Designing a minibinder against a Fusobacterium HipA domain-containing protein

A tryptophan near the start of the target chain lies at the heart of this site. The starting binder pairs a strand with its backbone and rests a helix against it. The target is a HipA domain-containing protein from Fusobacterium, possibly just one domain, and the binder has 83 residues.

Target sequence: MIAKCWTIIDGKRYLLKKSTERNGKEVYSEYYIGQIAEIMEFEHTKYDIIDYYGDIVSCCQLFTDENIGFIPMEDFLERKEKFKTNINLLKIISKIYPREQLADLMLFDSLIYNTDRHLRNFGMLINNNTRKIIKAAPIFDNGNSIITLVKENSDIDKLLNRYISKIEINFDYLAKHFVCERHRQGLEKLKTFSFKRHHKYNLPDNILKKVELFIHKRAEISLKYLNKKI

Starting binder: RIEEMFFETDNYYRLIVIYPSPDGRQRIILVSLSKSSGEITIREISLEEFRRLFSQARGLLGTRKAYEIYRRLLEAFEEYRRR

The two are predicted to dock like this:
Amino acid sequence: MIAKCWTIIDGKRYLLKKSTERNGKEVYSEYYIGQIAEIMEFEHTKYDIIDYYGDIVSCCQLFTDENIGFIPMEDFLERKEKFKTNINLLKIISKIYPREQLADLMLFDSLIYNTDRHLRNFGMLINNNTRKIIKAAPIFDNGNSIITLVKENSDIDKLLNRYISKIEINFDYLAKHFVCERHRQGLEKLKTFSFKRHHKYNLPDNILKKVELFIHKRAEISLKYLNKKI
Amino acid sequence: RIEEMFFETDNYYRLIVIYPSPDGRQRIILVSLSKSSGEITIREISLEEFRRLFSQARGLLGTRKAYEIYRRLLEAFEEYRRR
Repeated sequence: MIAKCWTIIDGKRYLLKKSTERNGKEVYSEYYIGQIAEIMEFEHTKYDIIDYYGDIVSCCQLFTDENIGFIPMEDFLERKEKFKTNINLLKIISKIYPREQLADLMLFDSLIYNTDRHLRNFGMLINNNTRKIIKAAPIFDNGNSIITLVKENSDIDKLLNRYISKIEINFDYLAKHFVCERHRQGLEKLKTFSFKRHHKYNLPDNILKKVELFIHKRAEISLKYLNKKI
Repeated sequence: RIEEMFFETDNYYRLIVIYPSPDGRQRIILVSLSKSSGEITIREISLEEFRRLFSQARGLLGTRKAYEIYRRLLEAFEEYRRR
């Protein structure tokens, strides 16, 4: 479970998140996973880890304000559409969400194994004054990922086949369908990727090395799909 | 120097304001809007209660409604502080 709040300090607005369990990994997931989004050159929220009144929390700047709001994907769907899953739901989303940003988001989730990208965890920015849609919101809410799935004794090869996305689509399907040429350079870098460790707060190194290996394999898989599209 | 924390719990929207008093101690003021009654209450809380409430916090999406609620609570705090 994750506790979340806005904090405002000197006019700047942040989102803080903490695990409700002492050893929860969600805060660390946000920090480490953001590095993958950066390498892929995706628009994303940037997370840090800080001590906040004795709690270890993730911290990012809010991407909304009084003038620029967020509308979750769920709010664009009709009631019957919200009950759909798998490919049927993806087709509906594809008609609404900007095509290039959807490809980025779906590929990203297939690299990191975000199993909780529900319809309120992505969406659009709106001008609150004119009510006009501006663009896709940046990628955010990466607290659920391979970081939270791996354990010290995990077999990485078994993890590759064990999970599906929140909308009930196989991650290999997402990678195959959404990878495109602009992703190549980032994926090549991810084949040998290592996390930059935080200067103070880190997960055990053996856990991070397992996740790094997982990411290497996901990048290789995605590049194989991309090469077959030629 | 003044910090604000905004979140919701099951039955409330909450604004916490943390600021130094003239005697150098930090004051922690809780402003709560009841989702059921619409009533706003304001009281001072301890650091321990602040940490407990933060553990229960659910973040709001940055929607227009969230910013309107935040403004309502901040205005209530500002009126309280003027006394």

Every structure and every effect on binding here is computed, not measured. Each round makes several replacements together in the best design so far and is judged against it. Residues belong to the binder unless marked as the target's.

Round 1. Loop residue Arg1 grazes target Asp10, while Phe54, in the first helix, nestles among target Cys5, Lys18, Tyr52 and Val57. Should Arg1Met with Phe54Tyr be a priority? Result: No, predicted binding falls. Met1 settles against target Asp10, but Tyr54 loses target Val57, and Ile18 loses target Tyr53. The added hydroxyl may fit poorly in this largely nonpolar pocket.

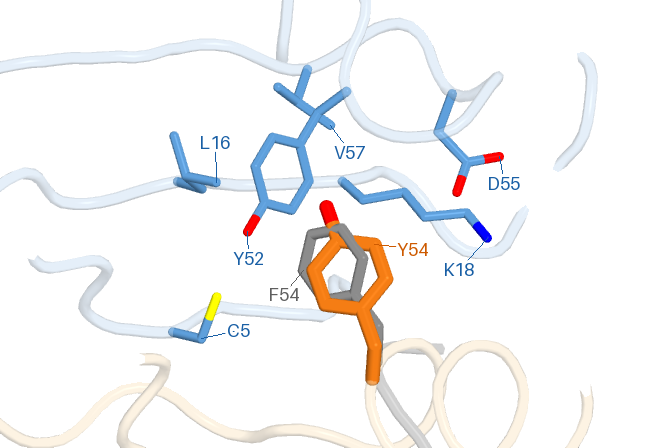
Phe54Tyr beside target Cys5, Lys18, Tyr52 and Val57, with the old side chain gray, the new one orange and target residues blue. Each close-up shows one of several predicted models, with close polar atoms joined by dashes; the discussion ignores those that don't recur across predictions.

Round 2. Glu3, in the first strand, touches target Ile9 and hydrogen-bonds to target Tyr53. Arg51, in the first helix, forms a salt bridge with target Asp55, and the loop backbone at Leu60 bonds to target Trp6. Do Glu3Leu, Arg51Tyr and Leu60Tyr help or harm? Result: They harm predicted binding greatly. All those interactions disappear, although Leu3 and Tyr51 still reach target Tyr53. Losing well-matched polar partners probably contributes.

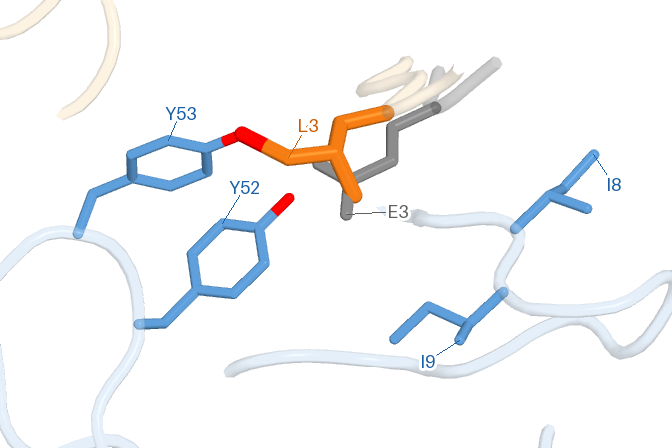
Glu3Leu beside target Ile9, Tyr52 and Tyr53.

Round 3. Glu4 bonds through its backbone to target Thr7 and Ile8, and Phe50, in the first helix, leans on target Tyr53. What is the expected effect of Glu4Asn with Phe50Tyr? Result: Binding is expected to diminish sharply. Asn4 preserves the strand pairing, but Tyr50 only skims the target and Arg51 loses its salt bridge. The extra hydroxyl may unsettle the helix.

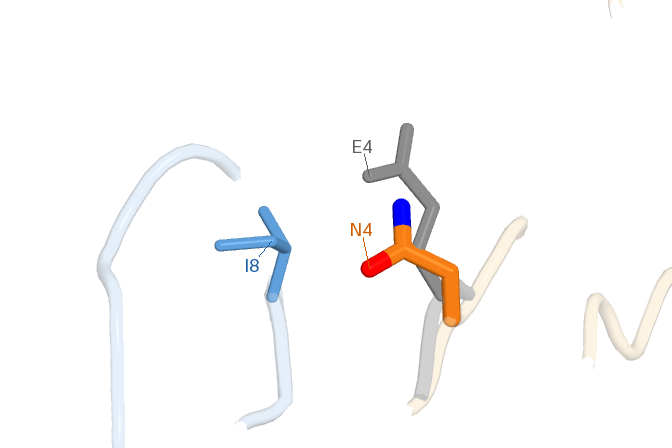
Glu4Asn beside target Ile8.

Round 4. Glu4 also lies against target Ile8, while loop residue Gly59 makes only a backbone bond to target Lys4. Are Glu4Leu and Gly59Ala worth prioritizing? Result: Yes, predicted binding rises, and both carry forward. The backbone bonds survive, and Ala59 adds contact with target Lys4 and Cys5. Its methyl group may fill a gap, while leucine plausibly suits the neighboring isoleucine.

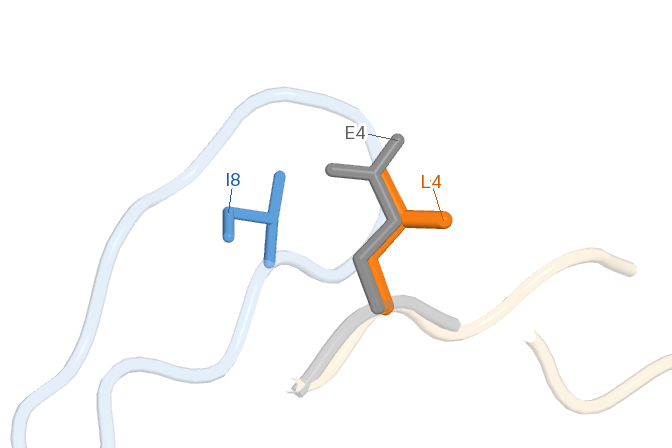
Glu4Leu beside target Ile8.

Round 5. Gln26, in the third strand, brushes target Tyr53, and Arg64, in the second helix, rests on target Asn128. Do Gln26Arg and Arg64Lys help or harm? Result: They harm modelled binding. Arg26 stays peripheral, Lys64 scarcely reaches target Asn128, and Phe54 loses some packing. Lysine keeps the charge, so arginine's reach or shape may matter at position 64.

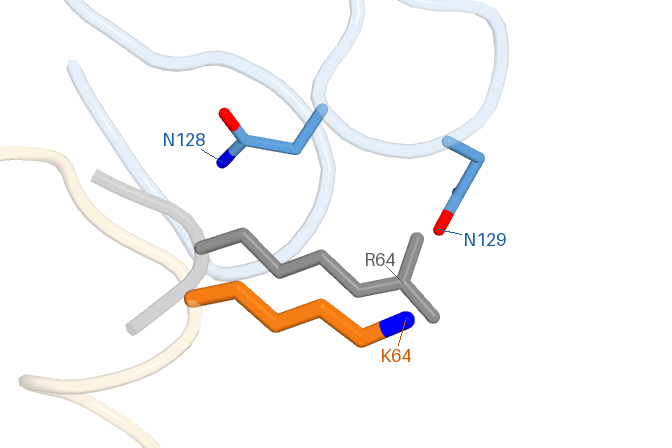
Arg64Lys near target Asn128 and Asn129.

Round 6. Strand residue Met5 touches target Cys5 and Tyr52. Tyr67, in the second helix, meets target Trp6 and hydrogen-bonds to target Thr64 and Asp65. What should we expect from Met5Arg with Tyr67Phe? Result: Much weaker predicted binding. Arg5 gains a hydrogen bond to target Tyr52, but Phe67 loses tyrosine's bonds. Both the missing hydroxyl and a new charge near the Phe54 pocket could be costly.

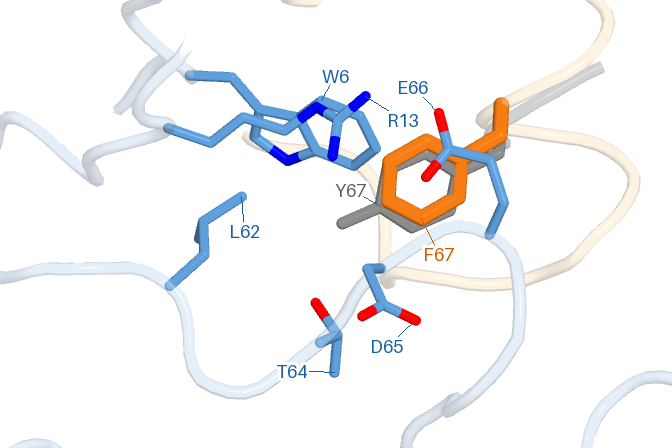
Tyr67Phe among target Trp6, Arg13, Thr64, Asp65 and Glu66.

Round 7. Phe54 fills its pocket, which now includes target Ala3, and neighboring Ser55 hydrogen-bonds to target Lys18. Should Phe54Met with Ser55Ala be a priority? Result: No, computed binding falls. Met54 retains only target Cys5, and Ala55 cannot make serine's bond. A flexible chain probably covers this pocket less well than a ring.

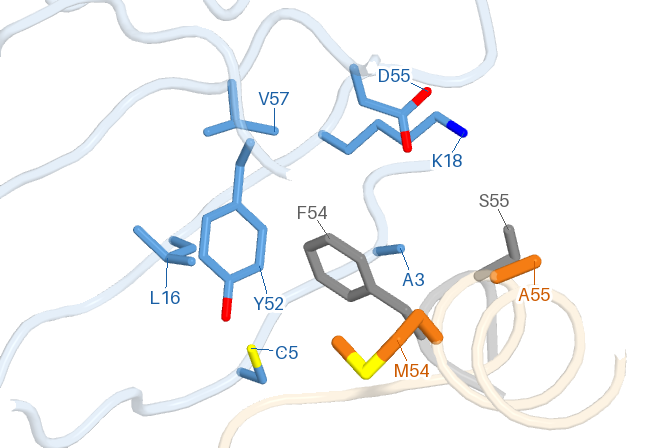
Phe54Met and Ser55Ala near target Ala3, Cys5, Lys18 and Tyr52.

Round 8. Pro20, in the second strand, has no lasting target contact, while loop residue Leu61 sits against target Phe70 and Pro72. Do Pro20Arg and Leu61Glu help or harm? Result: They help predicted binding, and both are kept. Glu61 trades that nonpolar contact for a salt bridge with target Arg120. The charge pair is a likely explanation, though Arg20, still without a partner, could act through the binder's fold.

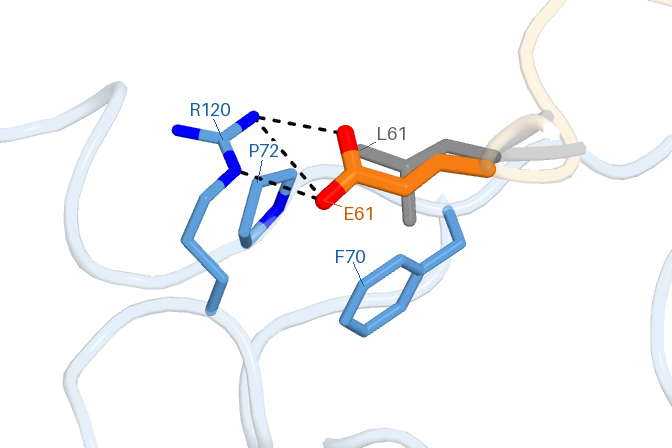
Leu61Glu near target Phe70, Pro72 and Arg120.

Round 9. Tyr67 bonds to target Thr64 and Asp65, and Arg71, a helical turn away, sits near the similarly charged target Arg13. What is the expected effect of Tyr67Phe with Arg71Glu? Result: Binding is expected to diminish. Phe67 stays in contact but loses the hydrogen bonds, again suggesting that the hydroxyl matters. Glu71 lands near target Glu66, perhaps exchanging one repulsion for another.

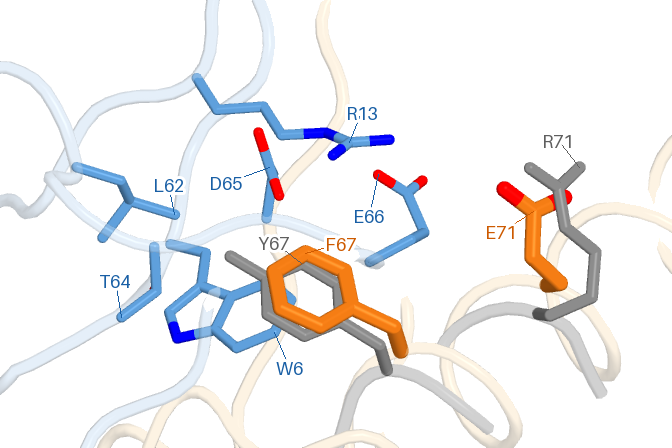
Tyr67Phe and Arg71Glu near target Arg13, Thr64, Asp65 and Glu66.

Round 10. Ser55 hydrogen-bonds to target Lys18, Arg64 to target Asn128, and Tyr67 to target Thr64 and Asp65. Do Ser55Arg, Arg64Tyr and Tyr67Arg deserve priority? Result: No, predicted binding falls steeply. Arg55 puts positive charge beside target Lys18, Tyr64 finds no stable partner, and Arg67 makes only glancing contact. Repulsion and a loosened second helix probably combine.

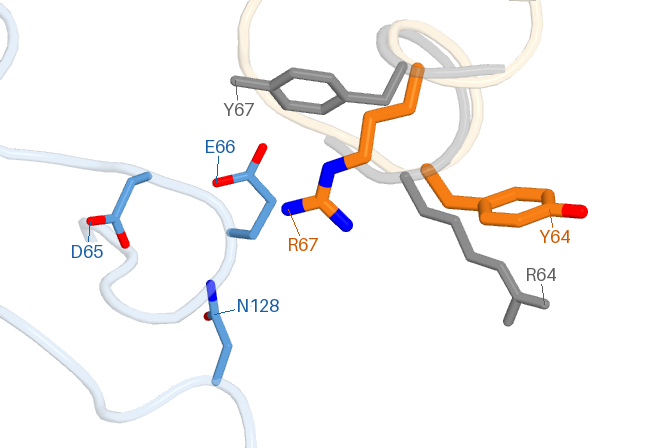
Tyr67Arg and Arg64Tyr near target Asp65, Glu66 and Asn128, with the old binder overlaid on the new pose.

Round 11. Ile18, in the second strand, touches target Tyr53, and Ala66, in the second helix, touches target Trp6. Do Ile18Leu and Ala66Ser help or harm? Result: Neither, really; predicted binding is about the same, and the pair is not kept. Both new residues hold the same partners, presumably because their sizes change little.

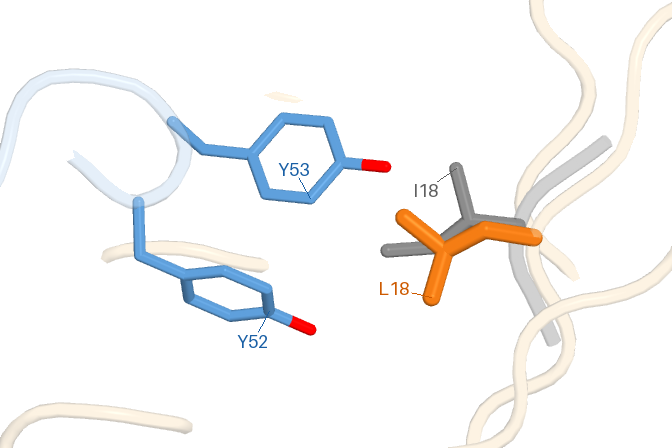
Ile18Leu beside target Tyr52 and Tyr53.

Round 12. Arg51 bonds to the backbone of target Tyr53, and Ala59 tucks against target Lys4 and Cys5. What should we expect from Arg51Leu with Ala59Glu? Result: Weaker predicted binding. Leu51 touches target Tyr53 without the bond, Glu59 exchanges target Cys5 for target Leu15, and Glu3 loses target Ile9 and Tyr53. Lost hydrogen bonds and a charge beside leucine may both count.

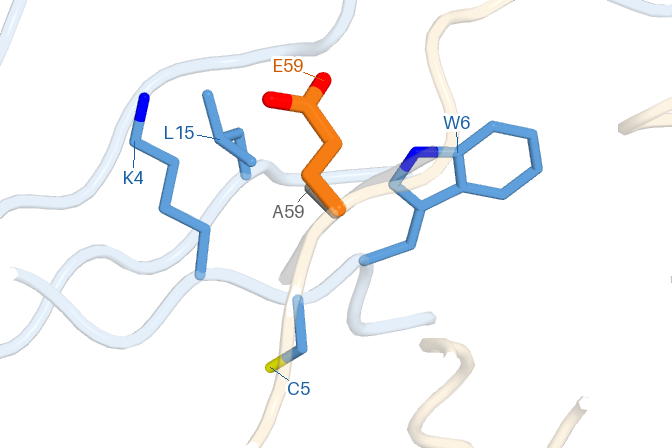
Ala59Glu near target Lys4, Cys5, Trp6 and Leu15.

Round 13. Loop residue Ile2 skims target Ile8 through Asp10, Gln26 brushes target Tyr53, and Phe54 occupies its pocket. Should Ile2Leu, Gln26Lys and Phe54Val be prioritized? Result: No, modelled binding drops sharply. Leu2 and Lys26 remain marginal, while Val54 merely grazes target Ala3. Valine seems too small, suggesting that nonpolar character alone is not enough.

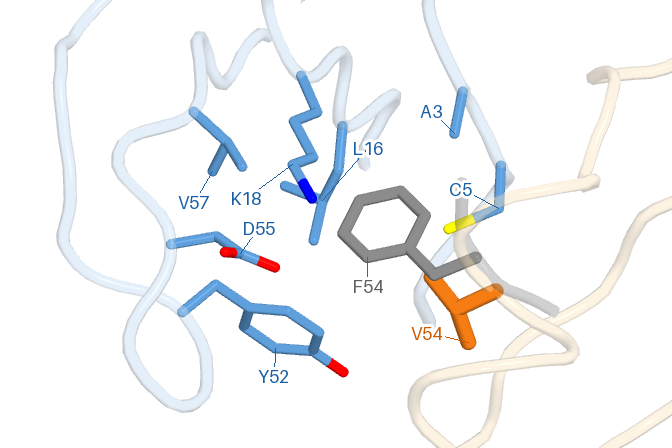
Phe54Val near target Ala3, Cys5, Lys18, Tyr52 and Val57.

Round 14. The binder's Asp10 lies in a loop with no regular target partner, while Leu47 and Phe50, in the first helix, meet target Tyr53. Do Asp10Gly, Leu47Lys and Phe50Met help or harm? Result: They help predicted binding, and all three carry forward. Gly10 stays unengaged, and Lys47 and Met50 keep target Tyr53. Phe54 gains target Lys4, but position 50 loses target Tyr52 and Ala59 loses target Cys5. These contacts do not clearly explain the gain.

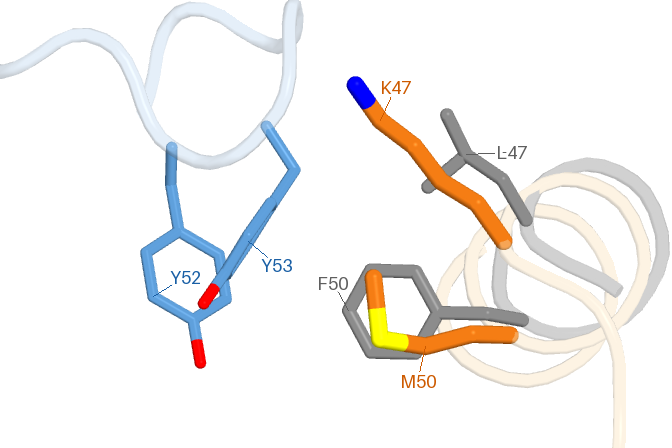
Phe50Met and Leu47Lys beside target Tyr52 and Tyr53.

Round 15. Strand residue Phe7 touches target Cys5, Phe54 sits in its pocket, and loop residue Arg58 brushes target Lys4. What is the expected effect of Phe7His, Phe54Gln and Arg58Lys? Result: Binding is expected to diminish greatly. His7 keeps its partner and Lys58 reaches target Met1, but Gln54 hardly engages and Arg51 loses its salt bridge. A polar amide is probably a poor substitute for the ring.

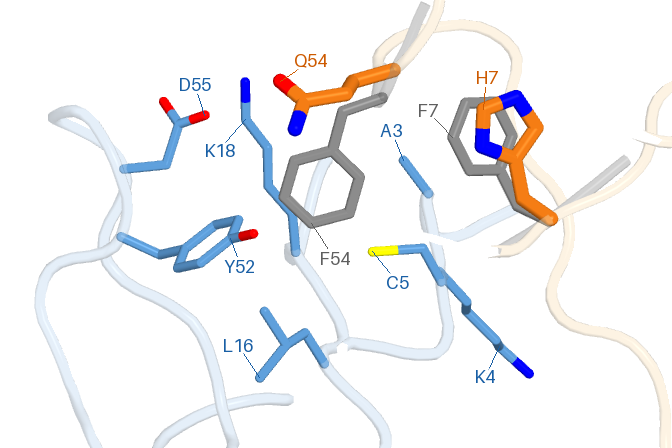
Phe54Gln and Phe7His near target Ala3, Cys5, Lys18 and Tyr52.

Round 16. Gln26 lies at the edge of target Tyr53, and Phe54 spans the pocket between target Cys5 and Tyr52. Should Gln26Ser with Phe54Glu be a priority? Result: No, predicted binding falls a long way. Ser26 loses touch, and Glu54 gives up the packing and sits near target Asp55. An unfilled pocket and charge repulsion likely outweigh a new bond from Arg20 to target Tyr53.

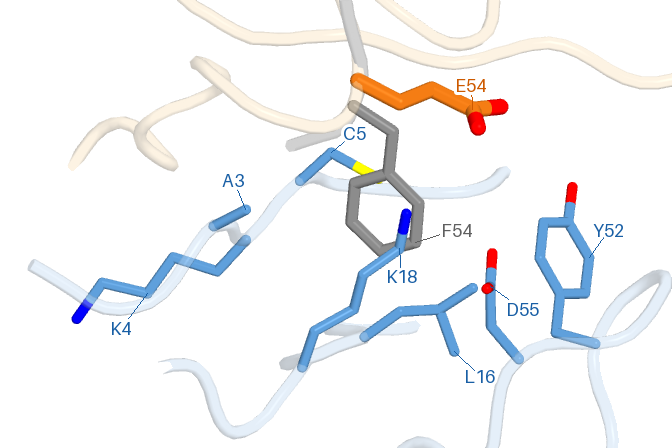
Phe54Glu near target Cys5, Lys18, Tyr52 and Asp55.

The best design overall comes from round 14 and is predicted to bind far better than the start, with a confidently modelled interface. It carries Glu4Leu, Asp10Gly, Pro20Arg, Leu47Lys, Phe50Met, Gly59Ala and Leu61Glu.

Final binder: RIELMFFETGNYYRLIVIYRSPDGRQRIILVSLSKSSGEITIREISKEEMRRLFSQARALEGTRKAYEIYRRLLEAFEEYRRR

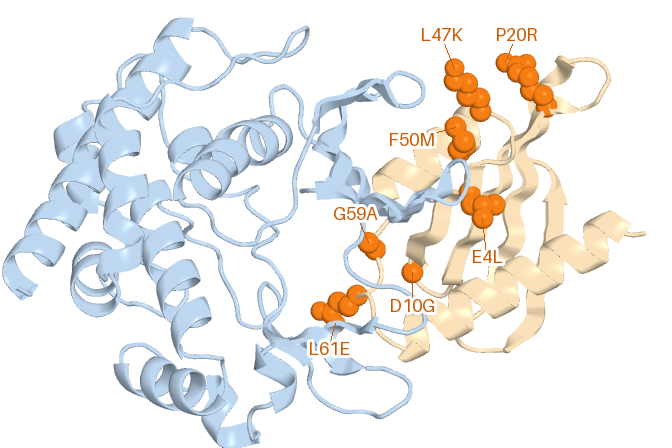
The final complex, with the target pale blue, the binder pale orange and side chains that differ from the start as orange spheres.

What does this target want? The predictions favor backbone pairing from binder positions 4 and 6 to target Ile8 and Trp6, and from loop positions 57, 59 and 62 to target Lys4 and Phe70. No replacement is tested alone, so side-chain preferences are inferences. The clearest are phenylalanine at 54, filling the pocket around target Cys5 and Tyr52, and tyrosine at 67, offering both a ring and a bonding hydroxyl.

The predictions also favor leucine at 4, a small alanine at 59 and glutamate at 61 facing target Arg120, while keeping the polar contacts of Glu3, Arg51, Ser55 and Arg64. Positions 18, 47 and 50 accept some variety in the carbon chains they offer target Tyr53. They argue against smaller or more polar residues at 54, removing the hydroxyl at 67, and placing like charges beside target Lys18, Asp55 or Glu66.